# Reading an antibody interface with YhcF, mutation by mutation

The target is YhcF, a GntR-family transcriptional regulator from Actinomycetes: MIVTVDPAGAVPPFEQLRTQILDQVRTGALAVGTRLPTIRVLAEELGIAPNTVARAYRELEQDGVLETRGRNGTFVTAFGDAAQRRVQQEAASLAALVRRLGVDPREALRLVAAALRD

The starting binder is an antibody Fv: VH: QVQLVQSGAEVKKPGASVKVSCKAFGYTFTSYLIHWVRQAPGQGLEWVGWINPKIGNTRYAQKFQGRVTMTRDTSISTAYMELSRLRSDDTAVYYCARQDLSDEDAGSDYWGQGTMVTVSS VL: DIQMTQSPSSVSASVGDRVTIACQASQSVDDFLNWYQQRPGKAPQLLIYKASSLQSGVPSRFSGSGSGTDFTLTINSLQPEDFATYYCQQMWGDEATFGGGTKLEIK

In silico complex, binder last:
């Protein structure tokens, strides 16, 4: 996960963080089931108050984008309408299969693109 | 023994600047956020902002944007708050307080003794 | 931004009384709410963090409750050293703001 925050910016830092994570979930850059850094680790990396990260994570959790599993951490959920959630789940399953079988990810993408044509 | 020791009282004229220091003892300075909070005589607490001493990032309350600058010197475990273009309503006790950077649940467990800044003509 | 309103602004009570102090946020702050005690001429001291967690060394007669927008500090069996001013503080997100304070005076 790659995020950048301007702690002095006009857009509140928690909002900058929240929207960047949401965009990465929506585009698939953060796949369903991905574990995010802990609040402490991310706040240290970004040099911001830990409460900033806590608010961003909590708001995303309230919107169903993230799920906190206690001490096990915070994870990306299937997010969006029912059709999009189903496609996200199937994509995560395909990624697991690709890794298990040792298929080159670029080849896997070509195969998906071919399947989507007509 | 955790302690935050602030610089002594200051008397300033309107239009001047003041720089208050806060020296940390007994803990790893770069592991704690430093908040600055002020209190005018007979009034409540007012948050001014924070600085992350590790990398120097800051966040200021909107009321102080453009007049406050927070800095630090990690080699001497000291945080600073400078307030410019002083007005009489900036007369207050200025406190520093720490917050654990590893714990989003933490409040400010240790405070400096306060620095009285008096702005008068 | 998030405004914190405390009530009452002052209260008179006797040793042994039970006192409650309210704090209301203009929007939800989840449970990111702290309580501080300030004795005259002294720096504030942390009593309660995360709405209800008692800071180490604070007497058990202090308790905090609430979440979202409405929070309460309760002092059971008031002692002479409890006559002070009490502040709530939200720490939800990037900034921190204080309530206006509640002065607790001896009756």
């Amino acid at each position: 996960m790659i995020v950048t925050v301007d702690p002095a910016g006009a857009v509140p830092p928690f909002e900058q963080l929240r929207t960047q994570i949401l965009d990465q979930v929506r585009t698939g850059a953060l796949a369903v089931g991905t574990r995010l850094p802990t609040i402490r680790v991310l706040a240290e990396e970004l040099g911001i108050a830990p409460n900033t990260v806590a608010r961003a994570y909590r708001e995303l959790e309230q919107d169903g984008v993230l799920e906190t599993r206690g001490r096990n951490g915070t994870f990306v959920t299937a997010f969006g309408d029912a059709a999009q959630r189903r496609v996200q789940q199937e994509a995560a399953s395909l990624a697991a299969l690709v890794r298990r079988l040792g298929v080159d990810p670029r080849e896997a993408l070509r195969l998906v693109a071919a399947a989507l044509r007509d | 023994q955790v302690q935050l020791v602030q610089s002594g009282a200051e008397v300033k004229k309107p239009g001047a600047s003041v720089k208050v220091s806060c020296k940390a003892f007994g803990y790893t300075f770069t592991s704690y956020l430093i908040h600055w909070v002020r209190q005018a005589p007979g009034q409540g607490l007012e948050w001014v902002g924070w600085i992350n001493p590790k990398i120097g990032n800051t966040r200021y309350a909107q009321k102080f944007q453009g007049r406050v600058t927070m800095t630090r010197d990690t080699s001497i475990s000291t945080a600073y708050m400078e307030l410019s273009r002083l007005r009489s309503d900036d007369t207050a006790v200025y406190y520093c307080a720490r917050q654990d950077l590893s714990d989003e649940d933490a409040g400010s467990d240790y405070w400096g003794q306060g620095t009285m800044v008096t702005v008068s003509s | 931004d998030i405004q914190m309103t405390q009530s009452p602004s002052s209260v008179s009570a006797s040793v042994g009384d039970r006192v409650t102090i309210a704090c209301q946020a203009s929007q939800s702050v989840d449970d990111f709410l702290n309580w501080y005690q300030q004795r005259p001429g002294k720096a504030p001291q942390l009593l309660i963090y995360k709405a209800s967690s008692l800071q180490s060394g604070v007497p058990s007669r202090f308790s905090g409750s609430g979440s979202g927008t409405d929070f309460t500090l309760t002092i059971n069996s008031l002692q002479p050293e409890d006559f002070a001013t009490y502040y709530c503080q939200q720490m939800w997100g990037d900034e921190a703001t204080f309530g206006g304070g509640t002065k607790l005076e001896i009756k």

The site centres on a target loop, Gly47 to Ala49, and the helix after it, which presents Asn51, Arg55 and Arg58. The heavy chain covers the loop and reaches back to target Arg40 and Glu44. The light chain lies along the helix and also meets target Pro13 and Phe14.

Binder residues are marked heavy or light and numbered sequentially along each chain, rather than by an antibody scheme. Every structure and effect here is a computed prediction, not a measurement.

## 1. Heavy Gln99Met

Does heavy Gln99Met compromise binding? Yes, severely, according to the prediction. The CDR-H3 glutamine hydrogen-bonds to target Asn51, and with methionine the antibody cannot be placed reliably. Methionine has similar reach but no amide, which suggests this spot needs a polar partner.

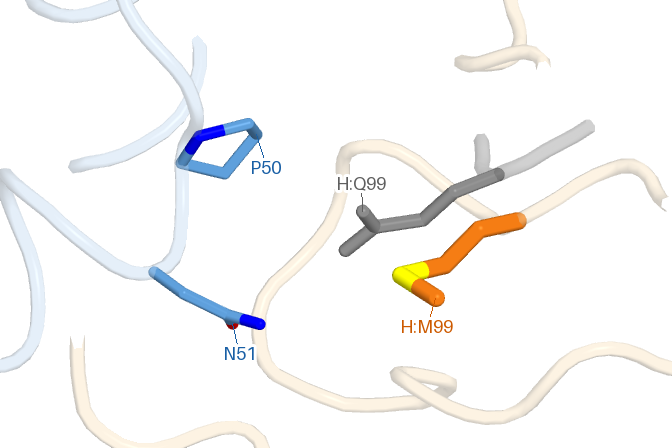
Heavy Gln99Met beside target Pro50 and Asn51, with the old side chain gray, the new one orange and target residues blue. Here and below, any dashes link polar atoms that lie close in one sampled model; the text counts only contacts that most of the models share.

## 2. Heavy Ile55Lys

Is heavy Ile55Lys favourable or unfavourable? Favourable for predicted binding, and it becomes the current lead. Both side chains rest on target Gly47 from CDR-H2, but lysine adds a hydrogen bond to the backbone of target Glu45. Heavy Asn57 and Arg59 lose some contacts. The gain could reflect either the new bond or the removal of a branched, greasy side chain.

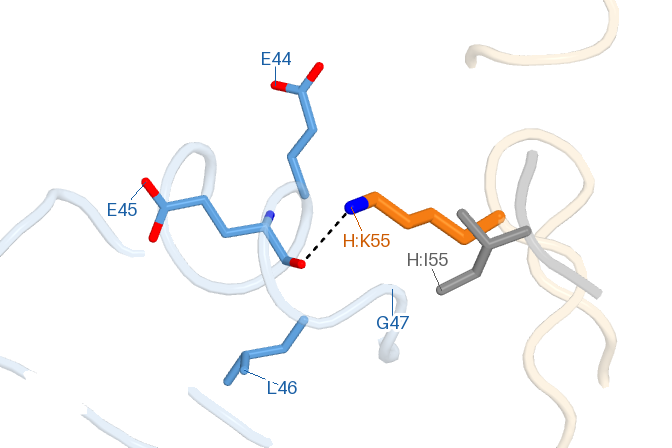
Heavy Ile55Lys beside target Glu44 through Gly47.

## 3. Heavy Trp50Gln, light Phe32Gln

Does heavy Trp50Gln with light Phe32Gln do anything to binding? Yes, it is predicted to weaken it greatly. Heavy Trp50 covers target Ile48 and Ala49, while light Phe32 lies against target Ala54 and Arg58. No convincing complex forms, probably because glutamine cannot replace a broad aromatic face, though either mutation could be responsible.

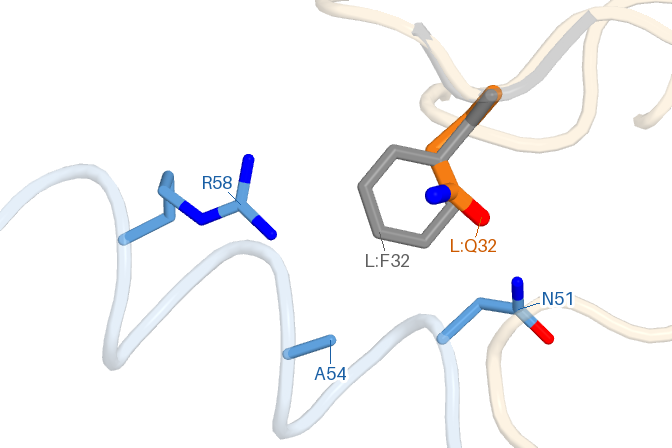
Light Phe32Gln, overlaid on the earlier pose, near target Asn51, Ala54 and Arg58.

## 4. Heavy Gln99Glu/Leu101Phe/Ser108Leu, light Met91Phe

What is the effect of heavy Gln99Glu/Leu101Phe/Ser108Leu with light Met91Phe? Negative, with a large predicted loss and no dependable pose. In the lead, heavy Gln99 and the light Met91 backbone both bond to target Asn51. Heavy Leu101 only grazes the target, and heavy Ser108 makes no stable contact. Added charge and bulk may disturb the fit around target Asn51.

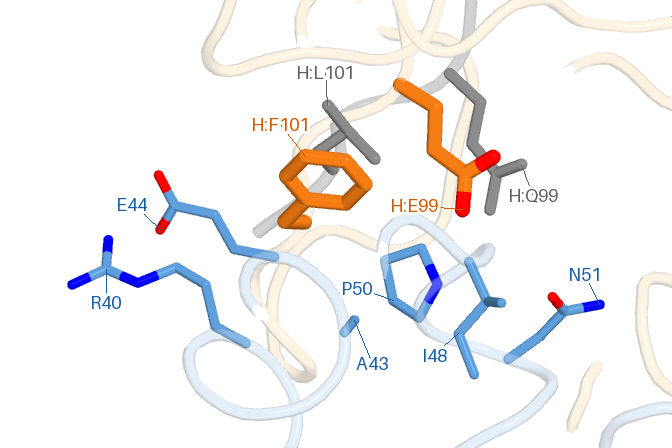
Heavy Gln99Glu/Leu101Phe near target Arg40, Ile48, Pro50 and Asn51.

## 5. Heavy Arg59Glu/Asp100Glu/Ser102Val, light Trp92Ser

Does binding suffer with heavy Arg59Glu/Asp100Glu/Ser102Val and light Trp92Ser? Yes, predicted binding falls sharply, and the pose becomes uncertain. Light Trp92 had covered target Arg55 and Arg58, heavy Ser102 had met target Arg40, and the other two were peripheral. Losing the large ring is a plausible cause, but this variant does not isolate it.

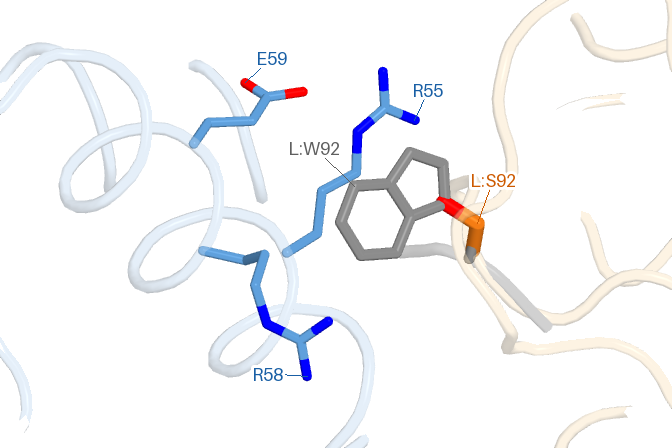
Light Trp92Ser, overlaid on the earlier pose, near target Arg55, Arg58 and Glu59.

## 6. Light Gly93Gln/Asp94Arg

Does light Gly93Gln/Asp94Arg help or hurt? It hurts badly in the prediction, leaving no trustworthy pose. In the lead's CDR-L3, the glycine bonds backbone to backbone with target Thr52. The aspartate sits against target Pro13 and Phe14, bonding to Thr52 and the Phe14 backbone. Larger residues and a reversed charge probably cannot reproduce that close fit.

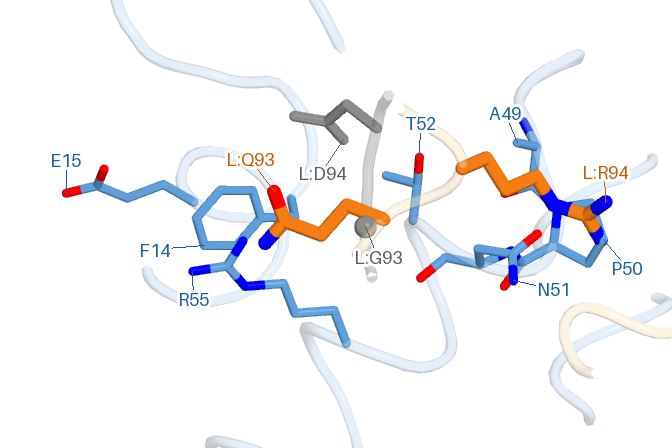
Light Gly93Gln/Asp94Arg, overlaid on the earlier pose, near target Phe14, Asn51 and Thr52.

## 7. Heavy Asn52Thr/Leu101Val

Does heavy Asn52Thr/Leu101Val change binding at all? Yes, it greatly strengthens predicted binding and becomes the current lead. Threonine keeps the bond to the target Gly47 backbone and adds packing against target Ile48, while valine only brushes target Pro50. Heavy Asn57 and Arg59 regain bonds to the target backbone. CDR-H2 may be better seated, although neither mutation can take the credit alone.

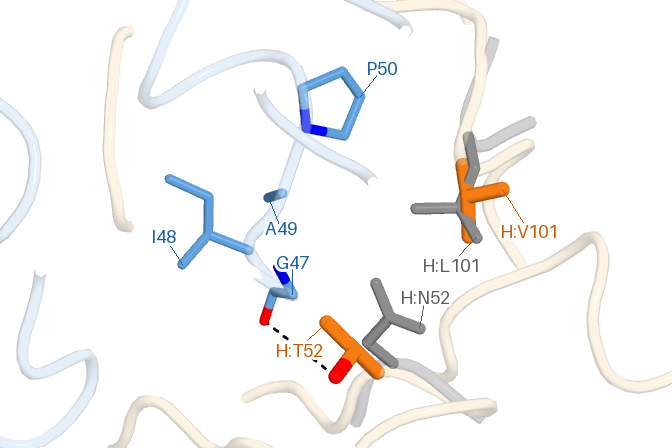
Heavy Asn52Thr/Leu101Val beside target Gly47 through Pro50.

## 8. Heavy Thr52His

What is the effect of heavy Thr52His? Neutral, as modelled, so the lead keeps threonine. Histidine gives up the hydrogen bond to target Gly47 but still rests against it and Ile48, which suggests the bond is dispensable.

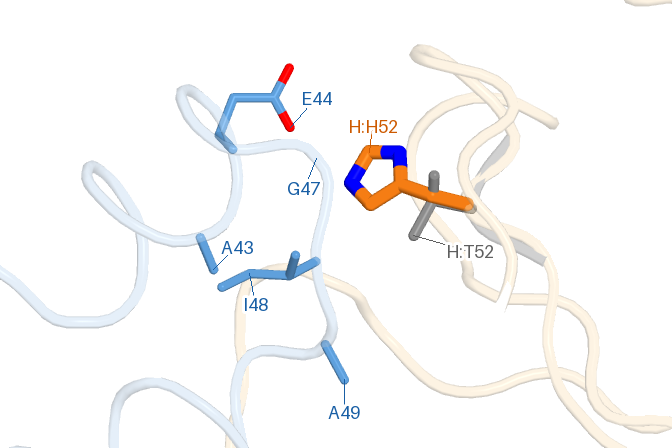
Heavy Thr52His near target Ala43, Gly47 and Ile48.

## 9. Heavy Arg59Lys/Asp100Leu/Asp103Ser, light Asp31Asn

Is binding compromised by heavy Arg59Lys/Asp100Leu/Asp103Ser with light Asp31Asn? Yes, it is expected to weaken. The lysine still touches target Pro13 but lacks arginine's bonds to the backbone of target Pro7 and Gly9. Light Asn31 loses the salt bridge to target Arg58, while heavy positions 100 and 103 stay marginal. Either loss could contribute, as could removing three negative charges together.

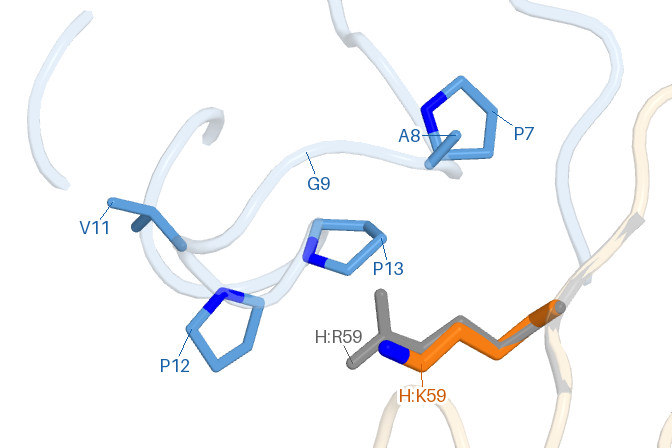
Heavy Arg59Lys near target Pro7, Gly9 and Pro13.

## 10. Heavy Thr52His/Arg59Val/Val101Leu/Asp105Asn

Is heavy Thr52His/Arg59Val/Val101Leu/Asp105Asn favourable or unfavourable? Favourable, by prediction, and all four mutations enter the current lead. Histidine keeps the packing on target Gly47 and Ile48, while the other new residues only skim the surface.

Hydrogen bonds from heavy positions 52, 55, 59 and 104 disappear. Meanwhile, light Phe32 gains contact with target Asn51, and the light Trp92 backbone bonds to target Arg55. The light chain may settle more closely, but the contacts do not fully explain the gain.

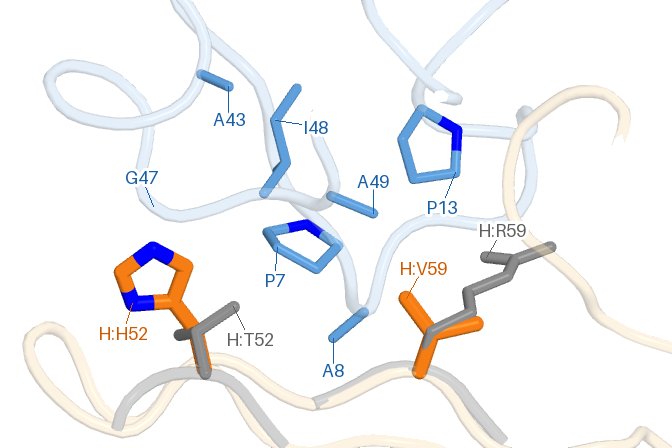
Heavy Thr52His/Arg59Val near target Pro7, Pro13, Gly47 and Ile48.

## 11. Heavy Glu104Asp, light Phe32Tyr

Does heavy Glu104Asp with light Phe32Tyr make any difference? Not really: predicted binding is similar, and the lead stands. The shorter aspartate keeps target Ile39 but loses Pro50 and Ala54, and the tyrosine loses target Arg58. New contacts elsewhere, including a bond from light Gln27 to target Arg55, may compensate.

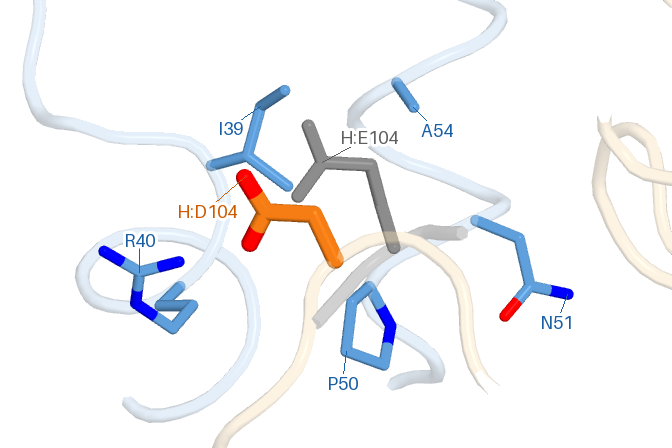
Heavy Glu104Asp near target Ile39, Pro50 and Ala54.

## 12. Heavy Thr58Phe/Asp103Ile, light Asp31Trp/Trp92Gln

Which word describes the effect of heavy Thr58Phe/Asp103Ile with light Asp31Trp/Trp92Gln? Negative, and the computed drop is large. Both heavy positions remain at the fringe. Light Trp31 cannot keep the salt bridge to target Arg58, and light Gln92 touches target Arg55 but no longer Arg58. A looser hold on these arginines is the likely cost.

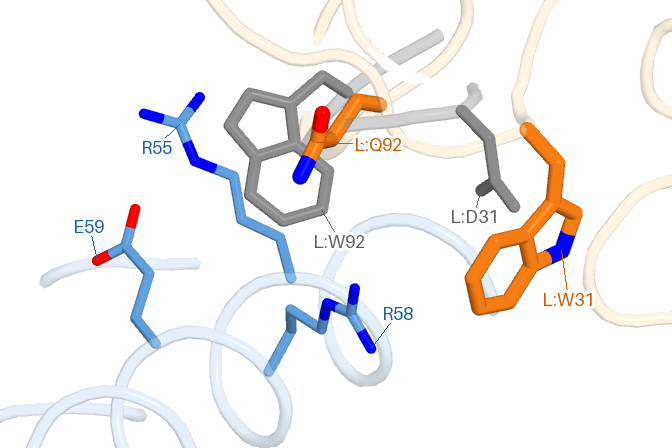
Light Asp31Trp/Trp92Gln near target Arg55, Arg58 and Glu59.

## 13. Heavy His52Leu/Val59Leu

Does heavy His52Leu/Val59Leu compromise binding? No, predicted binding is intact, and the lead is unchanged. Heavy Leu52 covers target Gly47 and Ile48 as histidine did, and heavy position 59 stays peripheral. Neighbouring CDR-H2 residues shed some contacts, but nonpolar packing seems sufficient at heavy position 52.

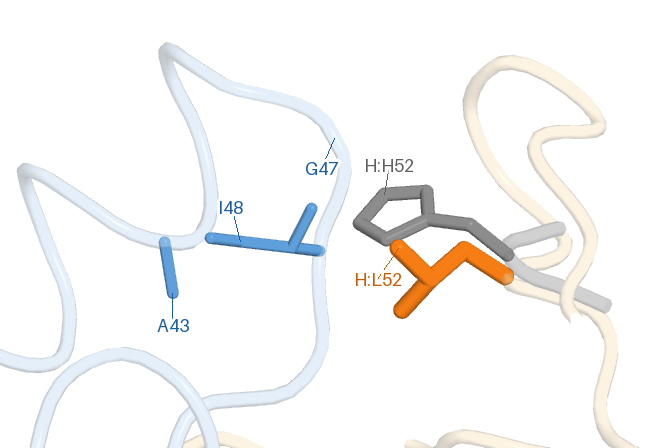
Heavy His52Leu near target Ala43, Gly47 and Ile48.

## 14. Heavy His52Asn/Leu101Tyr/Asn105Tyr, light Met91Asn

Is heavy His52Asn/Leu101Tyr/Asn105Tyr with light Met91Asn favourable or unfavourable? Unfavourable in the prediction, despite new hydrogen bonds. Heavy Tyr101 bonds to the backbone of target Ala43 and Ile48, heavy Tyr105 bonds to target Arg58, and light Asn91 keeps its backbone bond. However, heavy Asn52 trades its packing for a bond to target Gly47, and heavy Lys54 loses its salt bridge to target Glu44. The added bonds apparently do not repay what is displaced.

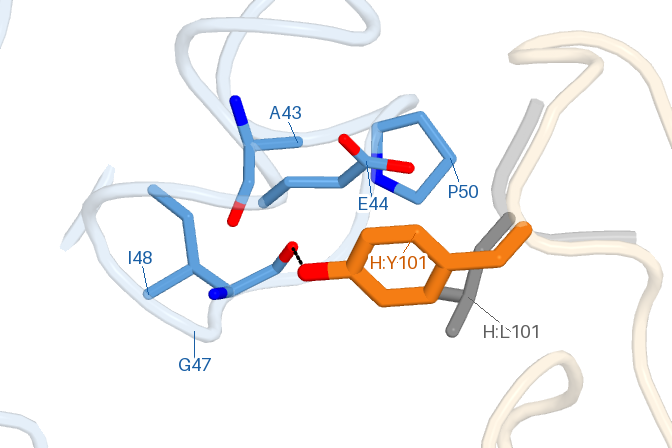
Heavy Leu101Tyr near target Ala43, Glu44, Ile48 and Pro50.

## 15. Heavy Lys55Ile/Leu101Tyr, light Phe32Tyr/Met91Asp

Does heavy Lys55Ile/Leu101Tyr with light Phe32Tyr/Met91Asp affect binding? Yes, modelled binding weakens. Heavy Ile55 still meets target Gly47, heavy Tyr101 reaches target Glu44 and Pro50, and light Asp91 adds a bond to target Asn51. But light Tyr32 loses target Asn51 and Arg58, and heavy Glu104 loses target Pro50 and Ala54. Poorer packing along the helix may outweigh the gains.

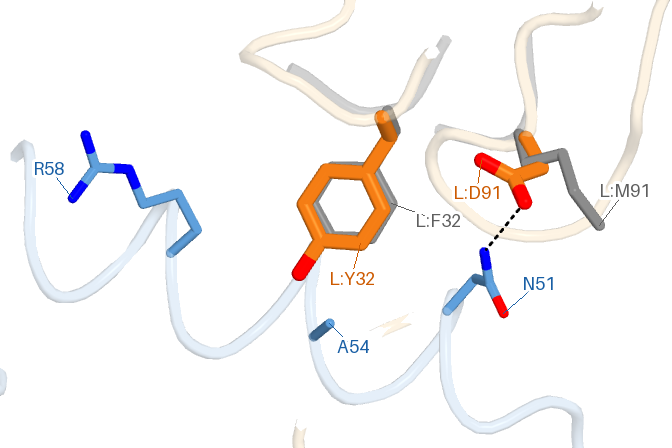
Light Phe32Tyr/Met91Asp near target Asn51, Ala54 and Arg58.

## 16. Light Trp92Gln

What is the effect of light Trp92Gln alone? Negative, by a wide predicted margin. Glutamine still touches target Arg55, but the backbone bond to it and the packing on target Arg58 vanish. Light Gly93 also loses its backbone-to-backbone bond with target Thr52. Tryptophan's broad, electron-rich ring suits arginines and may also brace CDR-L3. This mutation could account for much of the loss in variant 12.

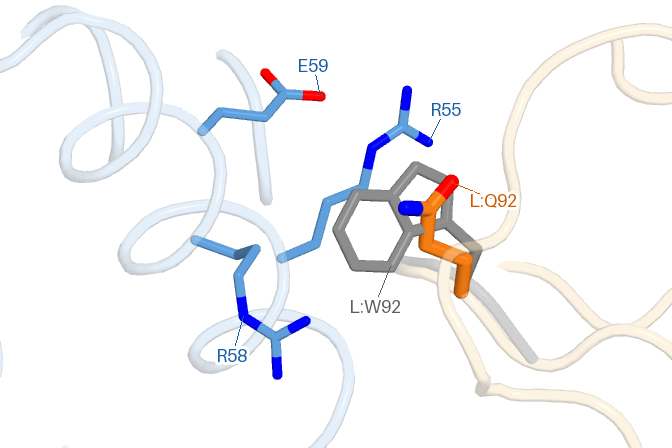
Light Trp92Gln near target Arg55, Arg58 and Glu59.

## 17. Heavy Lys55Ala, light Asp31Thr

Does binding suffer with heavy Lys55Ala and light Asp31Thr? No, it is predicted to hold about level, so the lead stays. Alanine still reaches target Gly47, while threonine gives up the salt bridge to target Arg58. Neither charge appears essential here, perhaps because the lysine had already lost its hydrogen bond and light Asp30 still pairs with the arginine.

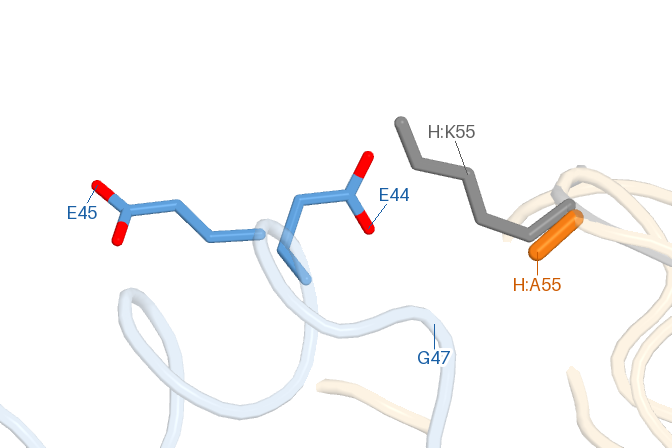
Heavy Lys55Ala near target Glu44, Glu45 and Gly47.

## What YhcF wants from a binder

The best design overall is variant 10, predicted to bind far better than the start. It carries heavy Asn52His/Ile55Lys/Arg59Val/Asp105Asn: VH: QVQLVQSGAEVKKPGASVKVSCKAFGYTFTSYLIHWVRQAPGQGLEWVGWIHPKKGNTVYAQKFQGRVTMTRDTSISTAYMELSRLRSDDTAVYYCARQDLSDENAGSDYWGQGTMVTVSS VL: DIQMTQSPSSVSASVGDRVTIACQASQSVDDFLNWYQQRPGKAPQLLIYKASSLQSGVPSRFSGSGSGTDFTLTINSLQPEDFATYYCQQMWGDEATFGGGTKLEIK

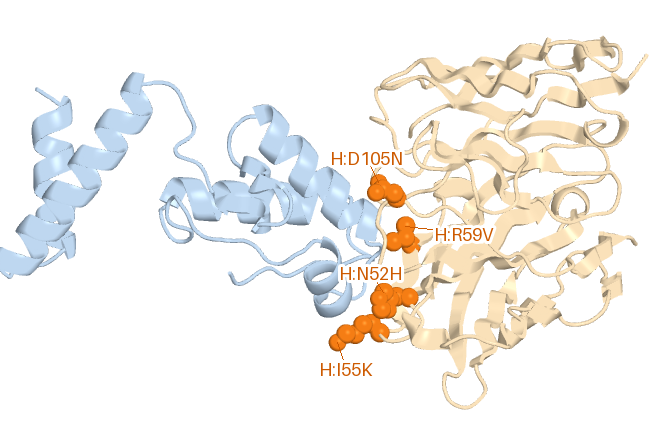
The final complex, with the target pale blue, the binder pale orange and side chains that differ from the start as orange spheres.

The predictions most clearly favour tryptophan at light 92, against target Arg55 and Arg58, and a hydrogen-bonding glutamine at heavy 99, facing target Asn51. Evidence from paired mutations also supports aromatics at heavy 50 and light 32, and the compact light Gly93 and Asp94 beside target Thr52.

At heavy 52, they favour a side chain that packs against target Gly47 and Ile48, with threonine, histidine and leucine all serving. Heavy 55 accepts lysine or alanine, and heavy 59 accepts valine or leucine.

They argue against stripping the aromatic faces, enlarging light 93 and 94 together, or removing several acidic residues at once. Aromatics at heavy 101 and replacements for light Met91 also fare poorly, though they only appear together. Across this site, preserving the packing looks more useful than adding hydrogen bonds at its expense.